# Reading a nanobody interface on sigma-E

A tryptophan, set among helices with hydrophobic side chains and a pair of arginines nearby, marked the site. The target was ECF RNA polymerase sigma-E factor from Myxococcota, and the binder was a nanobody.

Target sequence: MPAVRDDTDLQLIERWREGDRRAGNLLVDRYFAQLRAFFLTAVGDADREDLVQETFRRLVSAVPNFEGRSSFRTYLFKIARFTLLDFLRQRYRGKGEFDPMLHSVEDVDGVSPSHLVTAIERHQQLLGCVRKLPVETKQLLELYYWHDHTAAELAEGFGIPERTLRSRLVAARNRLHACMQDGAAPTNELDLALEGQLRQIGEFLRSGRVT

Starting nanobody: EVQLVESGGGLVQPGGSLRLSCAASGRISSSSAMAWYRQAPGKGRELVAGIGAFNRTNYADSVKGRFTISRDNAKNTLYLQMNSLRPEDTAVYYCAAVKRPIRLFGPFDEEDLDYWGQGTLVTVSS

Computed backbone of the complex, before any changes:
């Protein structure tokens, strides 16, 4: 039985740029569920559908300029990241400008998570803490633990050295520990357990049960 | 599930115009793809026009410049405006749609379509 999925993302993009519309549709099919999962903890169900659509709309405009310096997946999720940031920026009503290094999704009025988040019955406290992270930190942590991006890919996509990216992941976990703990300093065992919980959420999301 | 019901067919003189409608019952995403196909007597079914996400359209060469596909997402209705009709346009016209919530480009083969209407007859004759 031939492996229908032998075409790489790069092969599909090249076919698409040459006029093969089926290749474009195949790329959408490949990433649709993952992209929906990306927005799951940030926005409600109707906004989630709108952001998925807008991400693909931007992708269509961006395909001619894709240079292959990163994987297609990293490139697509970069578009998704900025699509969410634009959405939040448009709705932010606090003092000054929205700053994704400081503000969380909870700092934006009228933005709640998808109701599908309740299907992740374990880890609800952790999911609540993830929403309180600055949006850029939240995105970094989710891409790493839930969407199978390597530290190297994320470093490239965020435009920072890999060592800096890894330090930001440690800092993100420390913030999660503080949010979930009553002031106790985390042990190595607690940090490993937290990483395990983050990876368990990622496995659940990749199963397709909430998409 | 989704049901598609075509209307607007009939008899028209060469050079005339008709507007076909396809009402959908059930949920079809505004970013999904819909299409019009036609089948002339004794021939296979062929694509006439498709519409995908962001109103991206495609047309068979035989109808370019004469036919216009459009949709009204609020009414969940697909349209085909047919101008400058020719006897060769005589066929049963079918509305079709895909199940997927997003489809960038219209359907390419009949097998890609998940939902089909029962068709409406267009006759172009003196």

Every structure and outcome here was a prediction, with no measured affinity behind it. A script chose the edits, and each mutant was ranked against the template, the best design so far. All edits were to the nanobody, and numbering ran sequentially along each chain rather than by an antibody scheme.

At the start, CDR3 made most of the contacts. Its P101 and I102 lay against target F32, L104 against target W16, V28 and V60, and F105 against target W16, R21 and N25. Binder F108 rested on target R21 and R22, while binder R100 and D109 formed salt bridges to target D29 and R22, respectively. From CDR2, F54 met target F56 and R57, and from CDR1, S31 hydrogen-bonded to target Q53.

## Mutant 1

N58->E + L104->F + F105->E scored far below the template. Binder N58 had only grazed target R21, but L104 and F105 had both pressed against target W16, their backbones hydrogen-bonded to target N25. No reliable pose emerged. Extra bulk at 104 or a charge replacing the ring at 105 could have disrupted that patch.

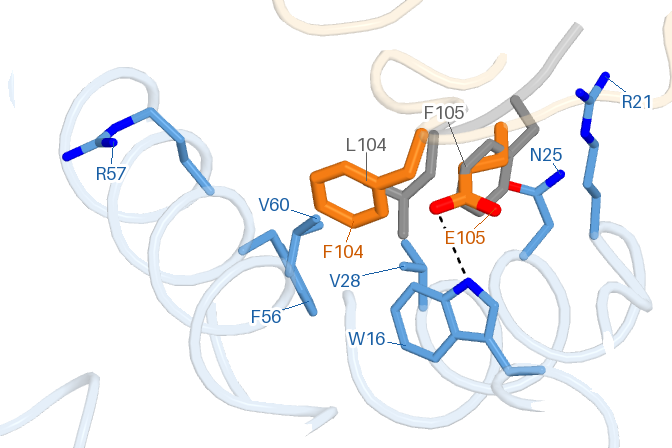
L104->F + F105->E near target W16, R21, N25, V28 and V60, with old side chains gray, new ones orange and target residues blue. In every panel, a dashed line is a polar contact in that particular model; the text counts only contacts that most of the models share.

## Mutant 2

With L104->Y + D109->Y, the modelled interface deteriorated sharply. The nanobody could not be placed with confidence. Tyrosine may have been too large for the leucine's space by target V28 and V60, and at 109 it removed the charge that had paired with target R22.

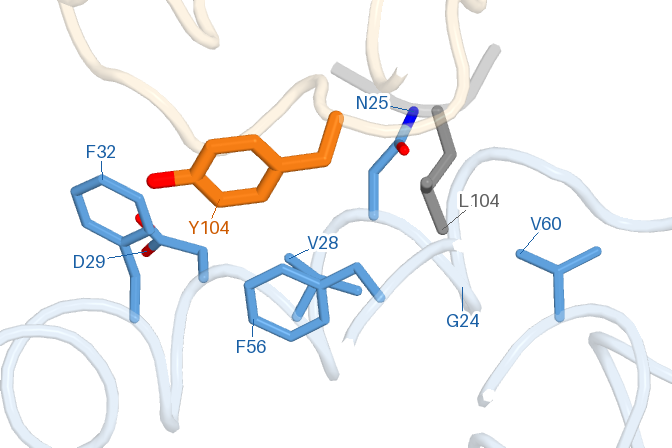
L104->Y beside target N25, V28, F32, F56 and V60.

## Mutant 3

F105->V + F108->R was a much poorer predicted binder. Both rings had lain along target R21, and without them no dependable pose was found. Valine offered less surface to target W16, and the new arginine plausibly met repulsion from target R21 and R22.

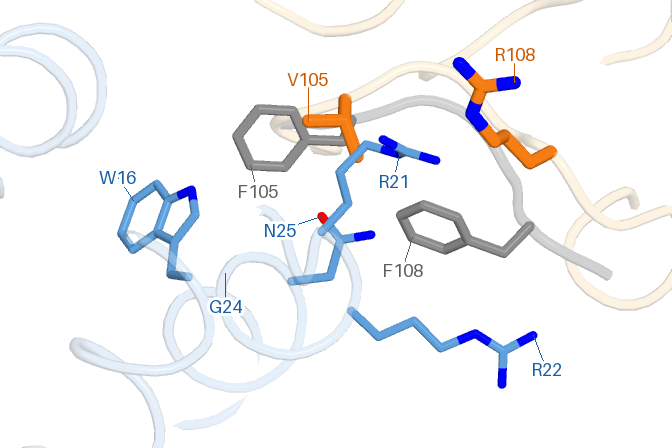
F105->V + F108->R with target W16, R21, R22 and N25.

## Mutant 4

S31->G + F108->Y ranked higher and became the template. Glycine gave up the serine's hydrogen bond to target Q53, and the tyrosine stayed against target R21 but no longer covered R22. These thinner contacts did not explain the gain.

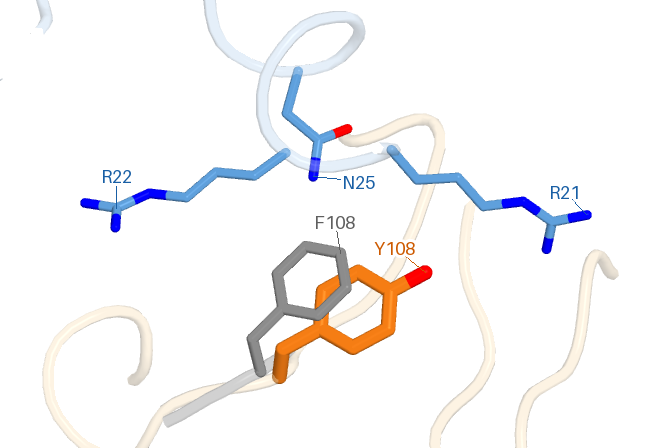
F108->Y beside target R21, R22 and N25.

## Mutant 5

S29->E + L104->R was expected to be a far weaker binder. In CDR1, S29 had merely brushed target Q53, whereas L104 had sat among target W16, V28 and V60. The mutant had no trustworthy pose. A charge in those nonpolar surroundings seemed the likelier cause, though the edits were not separated.

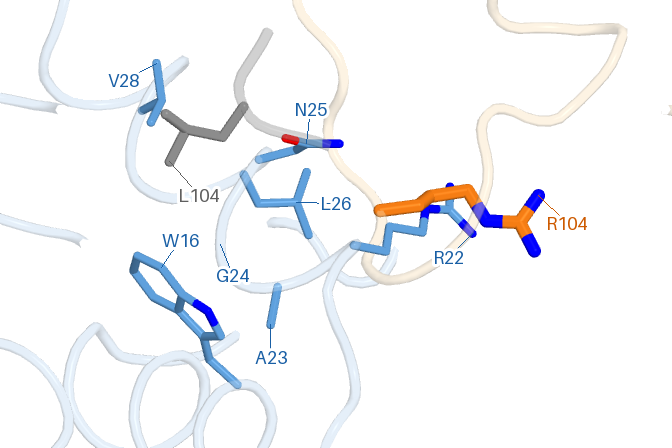
L104->R, laid onto the earlier design's pose, with target W16, G24, N25 and V28.

## Mutant 6

F54->E + D109->Q ranked far lower. Binder F54 had spread across target Q53, F56 and R57, while D109 hardly reached target R22 in this template. No convincing pose remained, perhaps because glutamate could not replace the ring's broad nonpolar face, even with target R57 nearby.

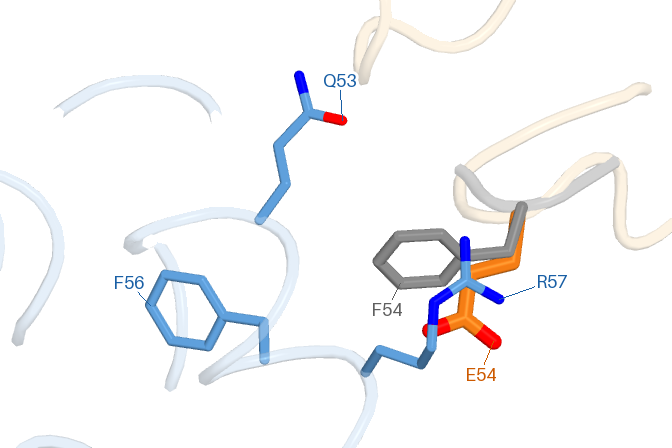
F54->E, superimposed on the earlier design's pose, with target Q53, F56 and R57.

## Mutant 7

With V98->D + F105->Y + Y108->F, the modelled interface improved, and all three edits were carried forward. Y105 kept the phenylalanine's contacts and added a hydrogen bond to target W16. F108 again covered target R21 and R22, while position 98 made no lasting contact before or after.

Elsewhere, binder R100 stopped packing against target D29, and binder R103 lost its contact with target N25 and its salt bridge to D29. Keeping the ring at 105 while adding a hydroxyl was an attractive explanation, but no mutant isolated it.

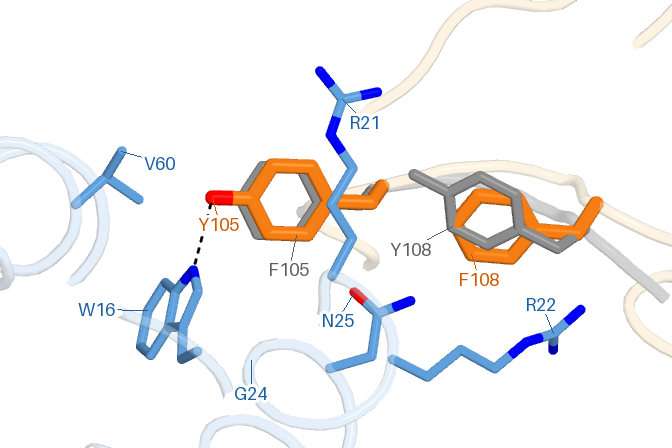
F105->Y + Y108->F among target W16, R21, R22 and N25.

## Mutant 8

F54->Q + Y105->L + F108->Y scored far below the new template. Q54 gained a backbone hydrogen bond with target Q53 but lost target F56. L105 kept its neighbours and added target G24, yet lacked the hydrogen bond to W16, and Y108 had no stable contact.

New contacts from binder R103, L104 and P107 did not compensate. Since Y108 had been tolerated in mutant 4, the lost rings at 54 and 105 were the stronger suspects.

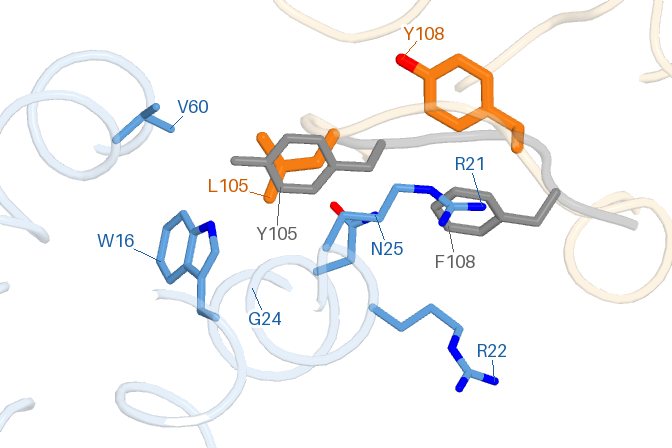
Y105->L + F108->Y with target W16, R21, R22, G24 and N25.

## Mutant 9

S30->T + L104->Y + Y105->E made a far poorer predicted binder. Binder S30 had hydrogen-bonded to target Q53, and L104 and Y105 had shared target W16. The pose became uncertain. As in mutant 1, a large ring at 104 arrived with an acid at 105, probably a poor match for this largely nonpolar patch.

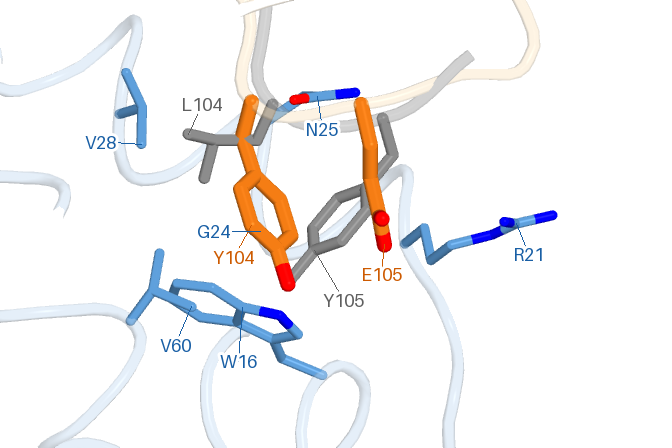
L104->Y + Y105->E near target W16, R21, N25, V28 and V60.

## Mutant 10

G31->S + R56->N scored above the template and replaced it. Where glycine had scarcely reached target Q53, the restored serine lay against it and formed a hydrogen bond. Binder position 56 had no consistent contact as either residue. The serine offered the visible explanation, although mutant 4 had improved while losing it, so its credit remained uncertain.

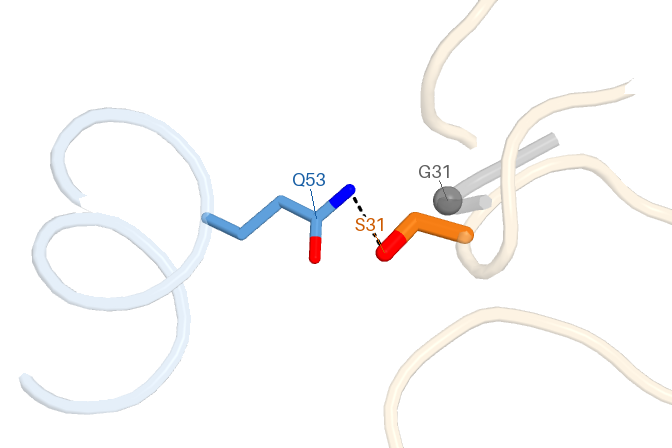
G31->S beside target Q53.

## Mutant 11

N56->R + I102->F + L113->F ranked lower. Binder I102 had met target F32 and F56, and phenylalanine extended that reach to target V28 and Q53, but binder S31 lost its packing against Q53. R56 only skimmed target V60, and position 113 stayed out of steady contact. The larger ring may have nudged its neighbours aside.

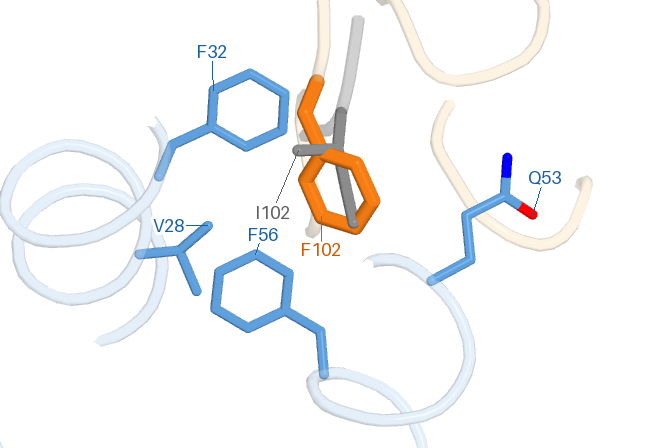
I102->F among target V28, F32, Q53 and F56.

## Mutant 12

N58->Y + I102->F was expected to be a weaker binder. Neither residue at 58 held on to the target. F102 again added target V28, but binder L104 lost its backbone hydrogen bond to target N25, and F108 came away from target R21 and R22. Two setbacks sharing this edit suggested that a ring at 102 gained local contact at the expense of the wider fit.

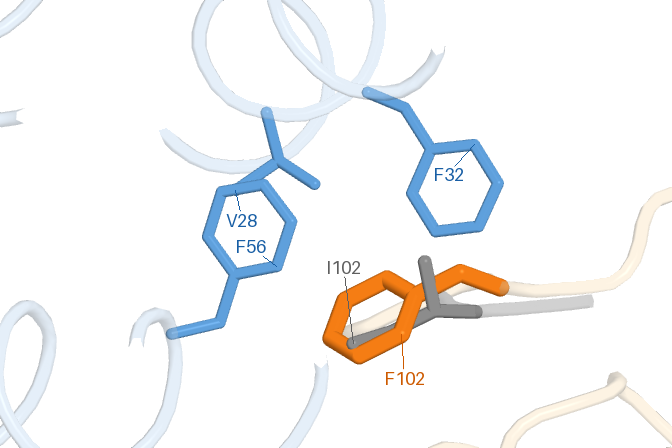
I102->F with target V28, F32 and F56.

## Mutant 13

After T57->V + F108->V, the modelled interface deteriorated. Position 57 lost a glancing contact with target R21, and V108 reached only target R22 where the ring had spanned both arginines. Binder I102 picked up target Q53 and L104 picked up target G24, but valine was probably too short to replace the ring.

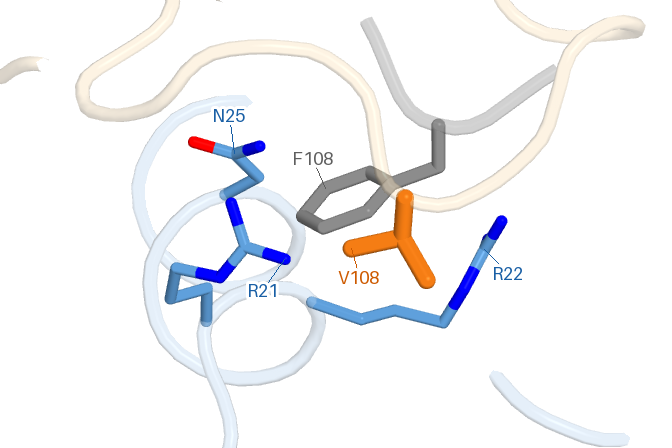
F108->V beside target R21, R22 and N25.

## Mutant 14

F108->W + D109->W scored below the template. W108 lay against target R21 alone, and W109 traded the salt bridge to target R22 for a faint touch. Both edits thus loosened contact with that arginine, which likely outweighed any benefit of larger rings.

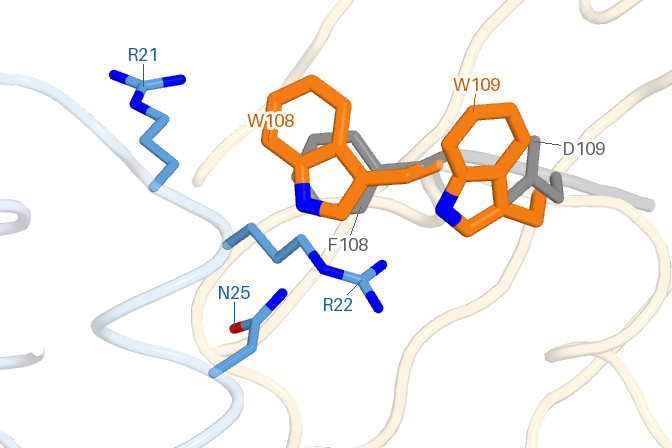
F108->W + D109->W near target R21, R22 and N25.

## Mutant 15

P101->I + Y105->N ranked far lower. Binder P101 had leaned on target F32, and Y105 on target W16, R21 and N25. No credible pose was obtained. Asparagine could form hydrogen bonds but lacked the aromatic face, and removing proline may also have made the loop more flexible.

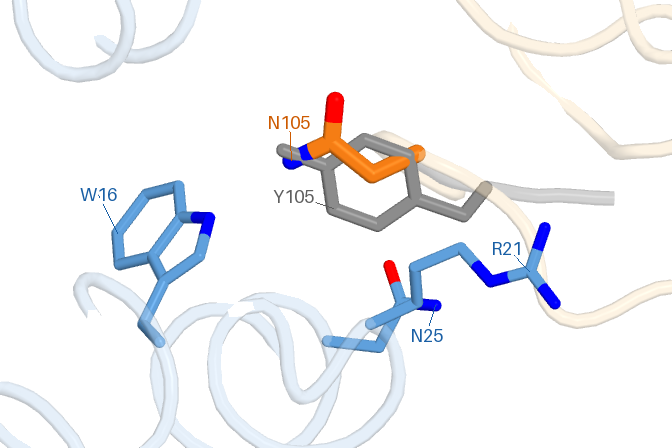
Y105->N with target W16, R21 and N25.

## The resulting design and what the target favored

Mutant 10 was the best of the series. It ranked far above the start, with a moderately confident predicted interface. Positions 31 and 108 had returned to their starting residues, leaving R56->N + V98->D + F105->Y as the net change.

Final nanobody: EVQLVESGGGLVQPGGSLRLSCAASGRISSSSAMAWYRQAPGKGRELVAGIGAFNNTNYADSVKGRFTISRDNAKNTLYLQMNSLRPEDTAVYYCAADKRPIRLYGPFDEEDLDYWGQGTLVTVSS

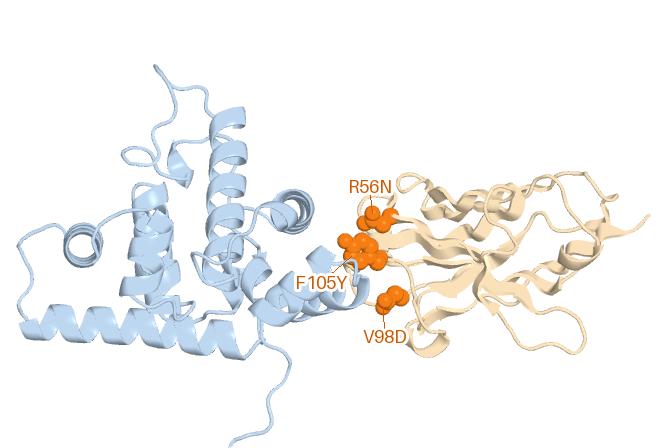
The whole final complex, target pale blue and binder pale orange, with side chains that differ from the start as orange spheres.

The predictions favored a CDR3 fitted closely around target W16, although edits always came in groups and each preference was therefore an inference. Leucine at binder 104 suited target W16, V28 and V60, and an aromatic ring suited 105, with tyrosine adding a hydrogen bond. The backbone at both positions engaged target N25.

Around that core, the favored binder set P101 and I102 against target F32, and phenylalanines at 54 against target F56 and R57 and at 108 across target R21 and R22. Its R100 and D109 complemented the charges of target D29 and R22, and its S31 hydrogen-bonded to target Q53.

The predictions disfavored mutants with rings or charge at 104, nonaromatic residues at 54, 105 or 108, a ring at 102, or no acid at 109. Side chains that matched the available space generally fared better than those that simply touched more of the target.